Target, an HPt domain-containing protein: MALNYNLSKVYALSDNDSEFVNEILTLFVTEVPEDLAQIKEGIKKKDHKHAYAYAHKIKPTLDLLGLNVAFEEILQLEAWTKTEGKKKDIEDTFKSIKNQINDAVKEIKKDFDL

Starting binder, a nanobody: QVQLVESGGGLVQPGGSLRLSCAASGFTSILYQETWVRQAPGKGPEWIATIDLLGYIYYDDSTKGRFTISRDNAKNTLYLQMTSLKPEDTALYYCAKLHFFSPPGDLSALAYRGPGTQVTVSS

A model of the two together, with the target as the first chain:
């Protein structure tokens, strides 16, 4: 029973194909941390378009893996990029997203020997 | 083998409507974004709309409100409903599969495309 992720959608989409699930999880643990770094750089440099692109990229993955709170927070980050908001107004939201993703990555790596 | 085949293009008057279809066959992976792209003569490709495997839909601003993407999973077919067509919409329209882990509309992530169907909007 996973604490930081949920694979119900992945199993439903794959008709319980374990190789498909492993491919999704491998891509998640290898790609999404790099995407977080890109969002952080966008926020740091006040490059709202750059932050938007990577937030938009990871958004469906958060839904797919059941990171529902992080999914709602990524919507807030996207809105922030559209209004070209101030750095200090989004930093706590970004940190919350990052922590939830890092916790999920850690647990997934342990559960699937990644 | 894998194939994407578009249909439904043609000549239409300004203000008219068309529905494009894209039939997919031979694909075993669902790790793609289903996408419509157009290319007018002498111009680079222009992203129109995407639907991902979870059903989230994204539109480019230039056609938002006039064009609607949809999919019929039972028929393995992607659609583009176009309304209020303008001469500027004249282009070759093609469907594409982009890699799932890419920003919607990032055409550098294009994995497969069809040959396209011509849409011509003229009086």
């Amino acid at each position: 029973m996973a604490l930081n992720y949920n694979l119900s959608k992945v199993y439903a989409l794959s008709d319980n194909d374990s190789e498909f699930v492993n491919e999704i999880l491998t891509l998640f643990v290898t790609e999404v941390p790099e995407d977080l770094a890109q969002i952080k750089e966008g926020i740091k440099k006040k490059d709202h378009k750059h932050a938007y692109a990577y937030a938009h990229k990871i958004k469906p993955t958060l839904d797919l893996l059941g990171l529902n709170v992080a999914f709602e927070e990524i919507l807030q980050l996207e809105a922030w990029t559209k209004t070209e908001g101030k750095k200090k107004d989004i930093e706590d939201t970004f940190k919350s997203i990052k922590n939830q993703i890092n916790d999920a990555v850690k647990e997934i790596k342990k559960d699937f020997d990644l | 083998q894998v194939q994407l085949v578009e249909s439904g293009g043609g000549l239409v008057q300004p203000g008219g409507s068309l529905r494009l279809s894209c039939a997919a066959s031979g694909f075993t992976s669902i790790l793609y974004q289903e996408t419509w792209v157009r290319q007018a003569p002498g111009k680079g490709p222009e992203w129109i709309a995407t639907i991902d495997l979870l059903g989230y839909i994204y539109y480019d601003d230039s056609t938002k409100g006039r064009f609607t993407i949809s999919r019929d999973n039972a028929k393995n077919t992607l659609y583009l409903q176009m309304t209020s067509l303008k001469p500027e919409d004249t282009a070759l329209y093609y469907c594409a599969k982009l890699h799932f882990f890419s920003p919607p509309g990032d055409l550098s992530a294009l994995a497969y495309r069809g040959p396209g169907t011509q849409v011509t909007v003229s009086s």

The site lies on the target's helices. Its nonpolar residues, including L13, F20, I24, L27, P60 and L64, sit among polar ones such as E23, H56, K57, T61 and D63. The binder's CDR1 loop lies against the area around target F20, CDR2 reaches target D63 and L64, and CDR3 extends from target L27 to H56 and K57. Numbering is sequential along each chain and follows no antibody scheme.

All structures and binding effects described here are computed rather than measured. Each variant is made from, and compared with, the parent sequence, meaning the best design so far. Replacements are always in the binder.

Problem 1. Binder Y56, in CDR2, lies against target D63 and forms a hydrogen bond with it. What does Y56F do?

Solution. Predicted binding is weaker, and the variant cannot be placed reliably on the target. Phenylalanine keeps the ring but lacks the hydroxyl, so the likely cost is the hydrogen bond to the D63 carboxylate.

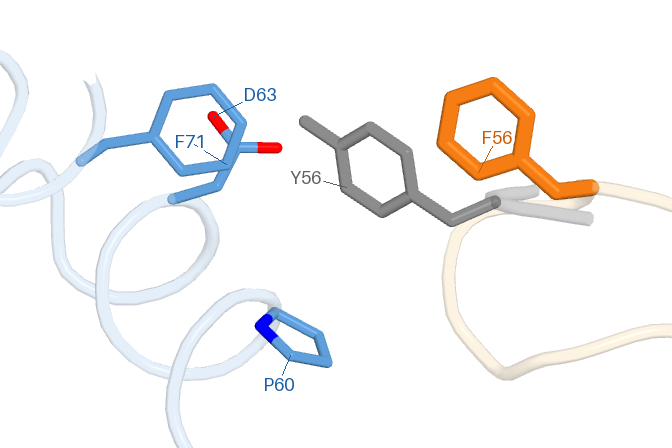
Y56F, with the old side chain in gray, the new one in orange, and target P60, D63 and F71 in blue. In every panel, a dashed line is a polar contact in that particular model; the text follows the consensus of the predictions, so the two can differ.

Problem 2. In CDR3, binder F100 rests on target P60 and L64. How does F100S fare?

Solution. It weakens predicted binding and leaves the binder's position uncertain. Small, polar serine probably cannot cover the nonpolar surface that the phenyl ring buries.

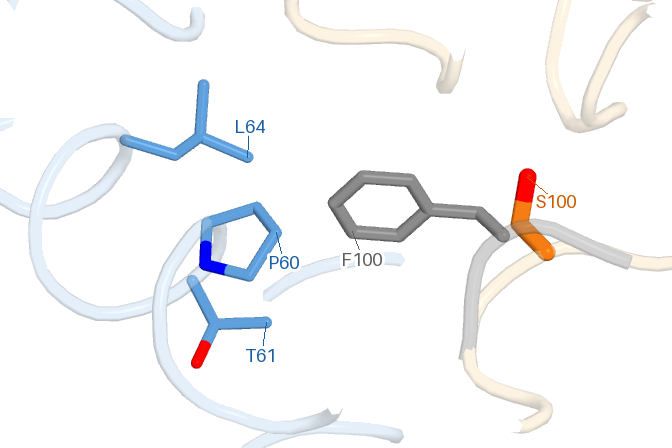
F100S beside target P60, T61 and L64.

Problem 3. Binder L31 touches target F20, E23 and I24, while binder Y56 bonds to target D63. Binder Y58 meets target H56, and binder F101 meets target L27 and T61. What follows from L31I+Y56L+Y58R+F101W?

Solution. The variant is predicted to bind more weakly, with no dependable model of its contacts. Leucine cannot make the bond to D63, and tryptophan may crowd the space around position 101, but the replacements cannot be judged separately.

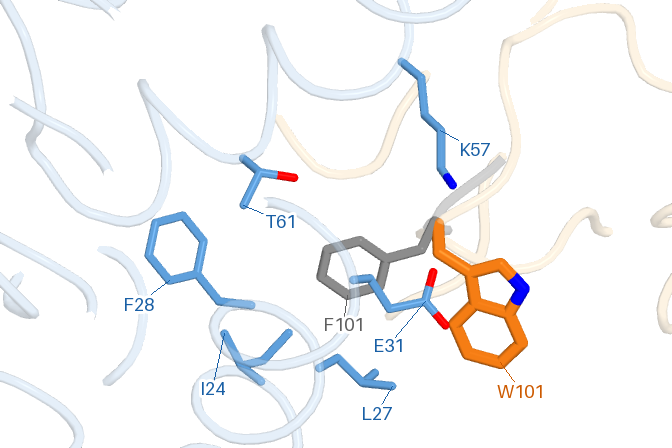
F101W overlaid on the parent's pose, among target I24, L27, F28, E31, K57 and T61.

Problem 4. Binder P103, in CDR3, sits against target K57. What is the effect of P103D?

Solution. Binding is weaker in the prediction, and no clear arrangement emerges. An acid near lysine might form a salt bridge, but much of lysine's side chain is hydrocarbon, which may prefer a nonpolar neighbor.

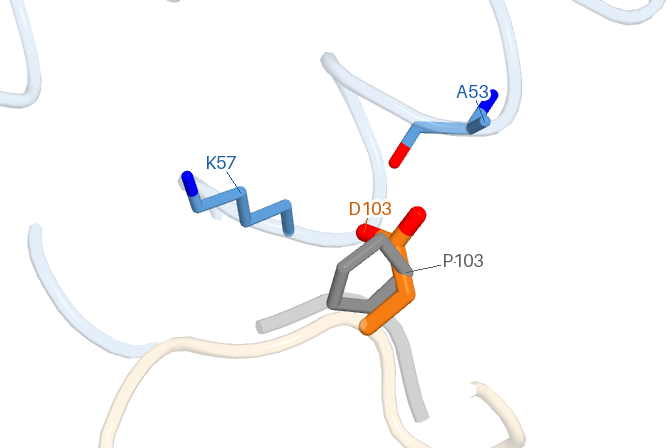
P103D superimposed on the parent's pose, near target A53 and K57.

Problem 5. Binder F101 contacts target L27 and T61, and its neighbor S102 only grazes target K57. How does F101M+S102Y compare?

Solution. Predicted binding weakens, and the new contacts are uncertain. Flexible methionine may fill the space less well than a flat ring, or tyrosine may be too bulky at 102. Either or both could be responsible.

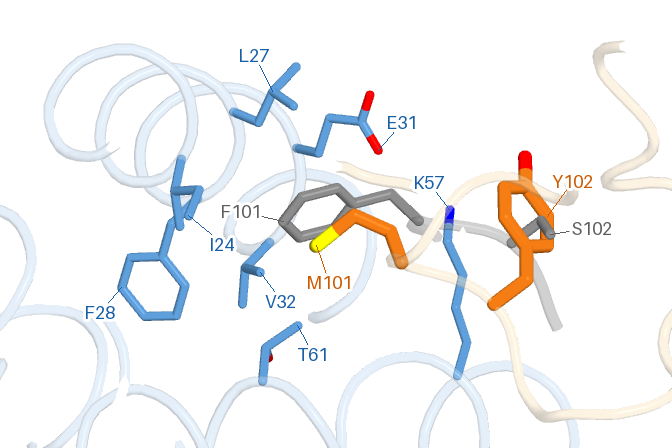
F101M+S102Y with surrounding target residues, including L27, K57 and T61.

Problem 6. Binder L98, in CDR3, has no steady contact with the target. Does L98I matter?

Solution. Predicted binding is about the same, and the parent sequence is retained. Isoleucine makes no steady contact either, so exchanging these similar side chains probably leaves the interface undisturbed.

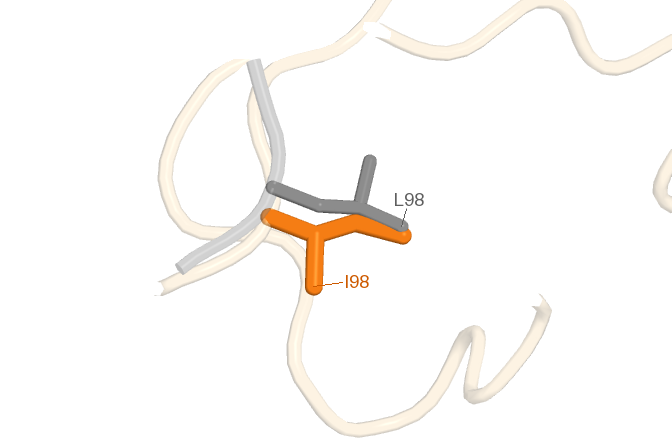
L98I, with no target residue close enough to draw.

Problem 7. Binder D52 brushes target P60, and binder L54 lies on target P60, D63 and L64. Binder Y56 and P103 meet target D63 and K57, respectively. What does D52S+L54V+Y56R+P103Q do?

Solution. The combination gives weaker predicted binding and no trustworthy pose. Valine has less reach than leucine, and arginine, although opposite in charge to D63, may not reproduce tyrosine's geometry. The individual effects remain unknown.

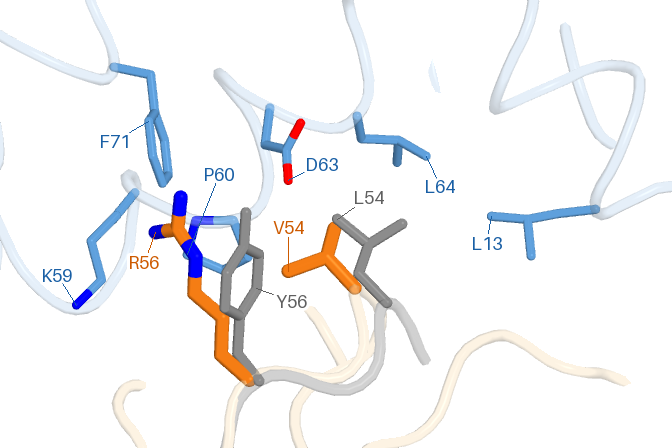
L54V+Y56R laid onto the parent's pose, near target residues including P60, D63 and L64.

Problem 8. Binder L53 touches target L13, binder L54 and Y56 gather around target D63, and binder F101 meets target L27 and T61. What comes of L53E+L54T+Y56F+F101L?

Solution. Modelled binding is weaker, and the complex is poorly defined. Y56F is already unfavorable alone. Putting polar side chains in place of two leucines that face nonpolar surface may add to the cost.

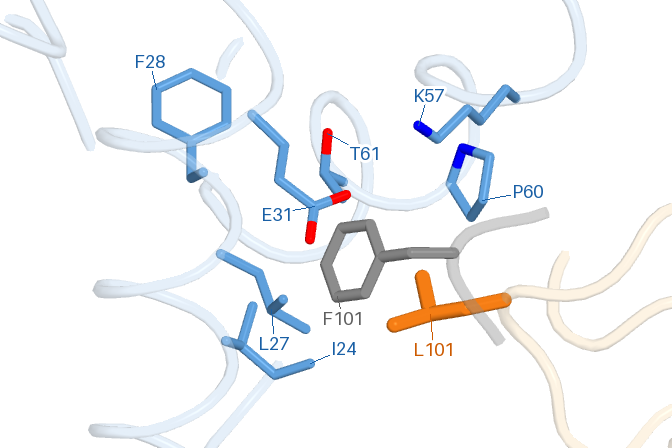
F101L amid target residues including I24, L27, F28 and T61.

Problem 9. The ring of binder F100 covers target P60 and L64. How does F100I fare?

Solution. Predicted binding is weaker, without a reliable placement. Since both serine and isoleucine fall short, nonpolar character alone seems insufficient here, and the ring's reach or flat shape probably matters.

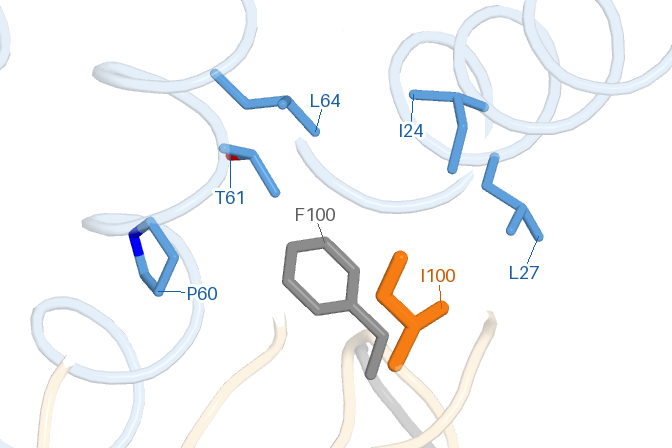
F100I with target I24, L27, P60, T61 and L64.

Problem 10. Binder P103 leans on target K57. What happens with P103F?

Solution. Predicted binding is stronger, and this variant becomes the parent sequence. F103 keeps the contact with K57 and extends to target A53 and Y54. Binder F101 gains target V32, although binder F100 loses target P60 and binder P104 loses target H56. The large ring probably buries nonpolar surface that neither proline nor aspartate can cover.

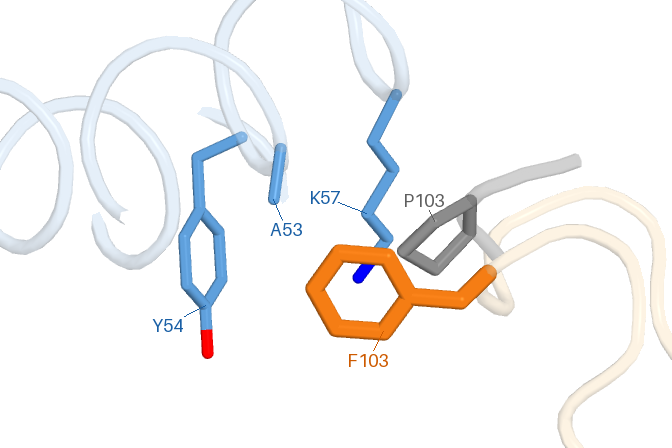
P103F next to target A53, Y54 and K57.

Problem 11. In CDR1, binder I30 contacts target L13 and F20. Binder S102 skims target K57, while binder I57 and L107 have no steady target partners. What does I30L+I57K+S102D+L107I do?

Solution. Predicted binding is essentially unchanged, so the set is not kept. L30 holds target F20 but loses L13, D102 still skims target K57, and the other replaced residues gain no lasting contact. Binder F100 regains target P60 as binder F101 loses target V32, so small effects may cancel.

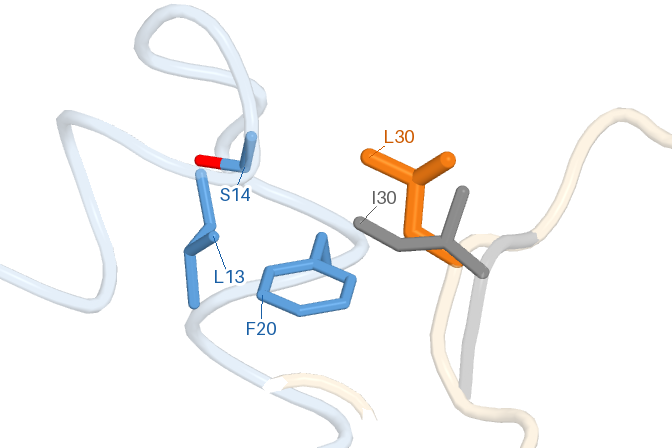
I30L alongside target L13, S14 and F20.

Problem 12. Binder Y56 now rests on target P60 while bonding to D63, and binder Y58 lies against target H56. What is the result of Y56N+Y58H?

Solution. Predicted binding is far weaker, and the binder has no well-defined position. Both new side chains can form hydrogen bonds, but both are shorter than tyrosine. Asparagine probably cannot reach D63 or cover P60 in the same way, though histidine may share the blame.

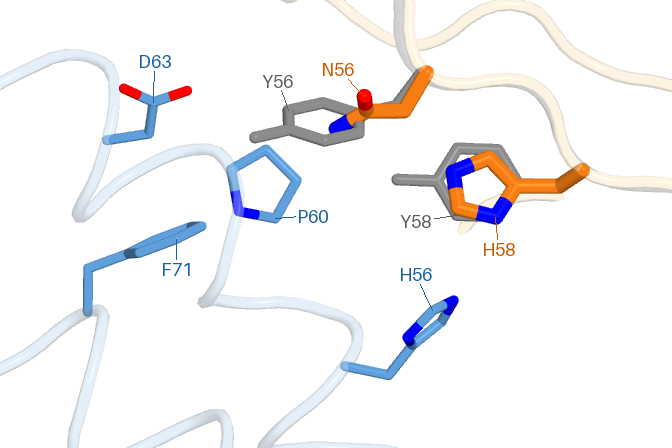
Y56N+Y58H overlaid on the parent's pose, with target H56, P60, D63 and F71.

Problem 13. Binder S29 and S102 lightly touch target E23 and K57, respectively, and binder L53 and Y58 rest on target L13 and H56. How does S29T+L53H+Y58F+S102R compare?

Solution. This set weakens predicted binding, and its contacts cannot be assigned with confidence. Arginine near target K57 may be repelled, and histidine may suit the nonpolar surroundings of position 53 poorly. Neither idea is tested alone.

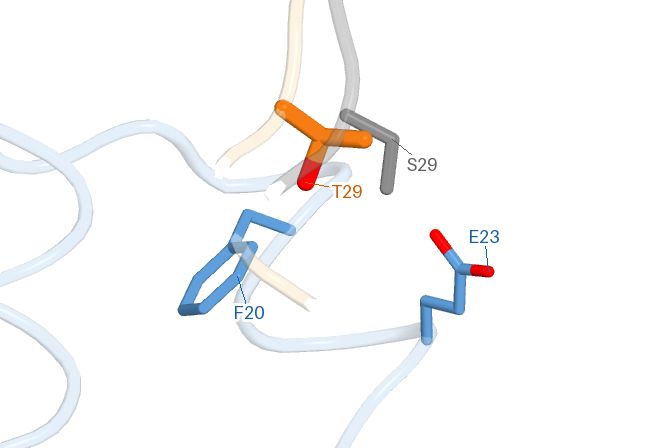
S29T superimposed on the parent's pose, beside target F20 and E23.

Problem 14. Binder L53 contacts target L13, binder S102 grazes target K57, and binder G55 and L98 make no steady contact. What follows from L53M+G55D+L98I+S102D?

Solution. The variant is predicted to bind more strongly, and all four replacements enter the parent sequence. M53 lies on target F20 and L64 instead of L13. D55 and I98 have no steady partners, and D102 only grazes target K57. Binder Y56 adds packing against target D63 and F71, and binder F100 recovers target P60, while binder F101 loses target V32. Unbranched methionine may fit well between F20 and L64, but the gain belongs to the set.

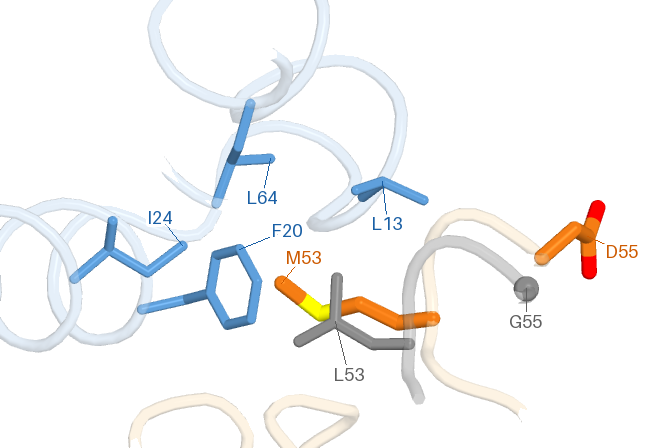
L53M+G55D with target L13, F20, I24 and L64.

Problem 15. Binder M53 spans target F20 and L64. What does M53F do?

Solution. Predicted binding becomes weaker, so methionine stays. F53 keeps target L64 but trades F20 for L13. Nearby, binder L54 loses target D63 and binder Y56 gains target K59. The rigid ring probably cannot follow methionine's path and shifts the fit of CDR2.

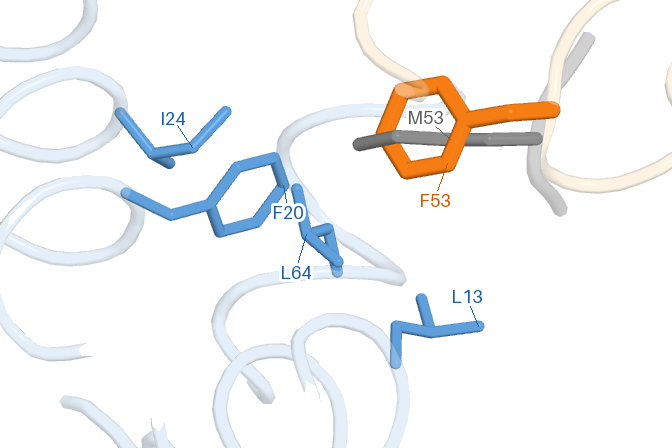
M53F among target L13, F20, I24 and L64.

Problem 16. Binder L31, in CDR1, meets target F20, E23 and I24. What is the effect of L31I alone?

Solution. There is little change in predicted binding, and leucine is retained. I31 keeps target E23 and I24 but loses F20, while binder F101 picks up target V32. The position appears to tolerate either branching pattern.

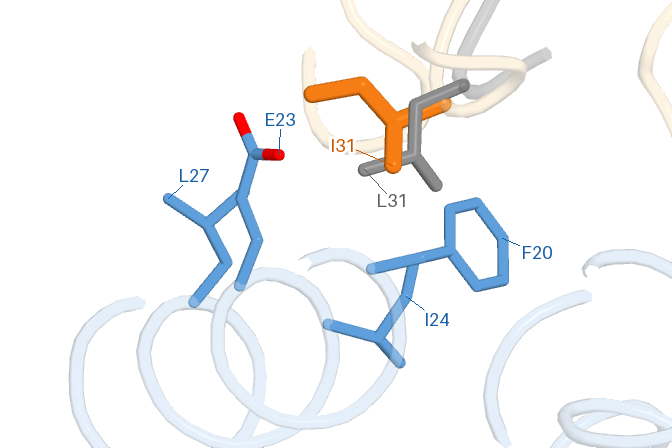
L31I facing target F20, E23, I24 and L27.

Problem 17. Binder D52, in CDR2, makes only glancing contact with target P60. How does D52N fare?

Solution. It strengthens predicted binding and joins the parent sequence. N52 still just brushes P60. Elsewhere, binder F101 gains target E31 and binder Y56 loses target F71. Removing a charge may make this position cheaper to shield from water, but its direct contacts do not explain the gain.

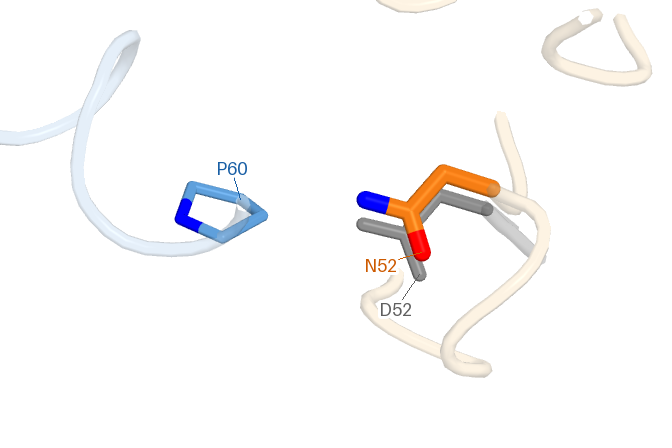
D52N near target P60.

Problem 18. Binder G105 and L107, both in CDR3, lack steady contact with the target. What comes of G105D+L107I?

Solution. Predicted binding is stronger, and both replacements are kept. Neither new residue makes a lasting target contact, and the backbone of binder F101 loses a hydrogen bond to target K57. The contacts do not account for the result, though an effect on loop shape is possible.

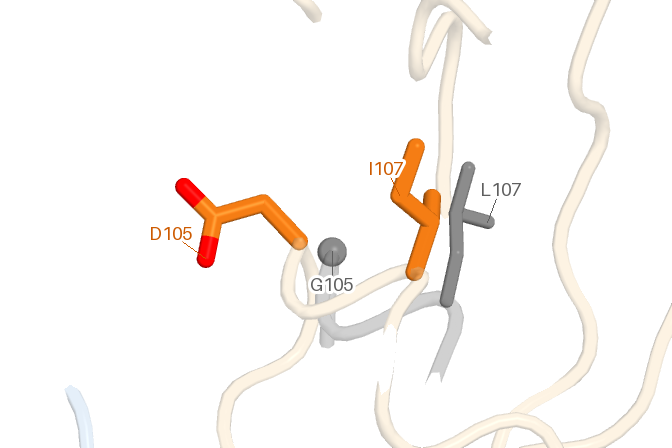
G105D+L107I, with no target residue near enough to show.

The best design overall carries D52N+L53M+G55D+L98I+S102D+P103F+G105D+L107I. Its predicted binding is far stronger than that of the starting binder, and its interface is modelled with confidence.

Final sequence: QVQLVESGGGLVQPGGSLRLSCAASGFTSILYQETWVRQAPGKGPEWIATINMLDYIYYDDSTKGRFTISRDNAKNTLYLQMTSLKPEDTALYYCAKIHFFDFPDDISALAYRGPGTQVTVSS

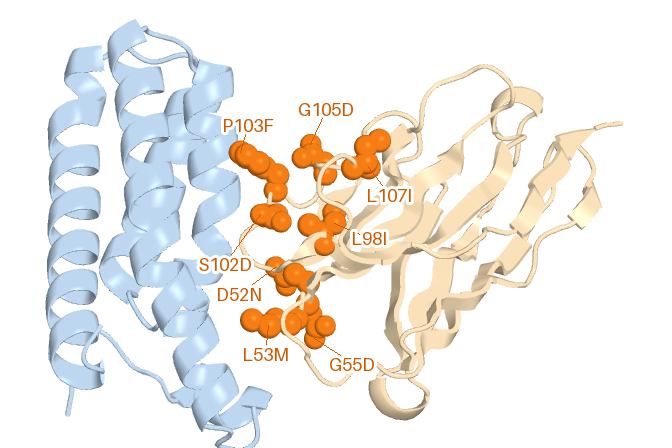
The whole final complex, with the target in pale blue, the binder in pale orange, and side chains that differ from the start as orange spheres.

Against this target, the predictions favor broad nonpolar coverage together with a well-placed hydrogen bond. In CDR3, they favor phenylalanine at three positions: binder F100 on target P60, T61 and L64; binder F101 on target I24, L27, F28, E31, V32 and T61; and binder F103 on target A53, Y54 and K57.

In CDR2, they favor tyrosine at 56, whose ring covers target P60 and whose hydroxyl can bond to target D63. Flexible methionine at 53 reaches target F20 and L64, and neutral asparagine is preferred to aspartate at 52. Binder L54 and Y58 supply further packing, though neither is varied alone. In CDR1, aliphatic side chains at 30 and 31 cover the area around target F20, with some freedom in their branching.

The predictions argue against removing the hydroxyl at binder position 56, shortening the tyrosines at 56 and 58 together, giving up the ring at 100, or placing aspartate at 103 or phenylalanine at 53. The added acids they accept, at 55, 102 and 105, all sit where the binder makes little or no contact with the target.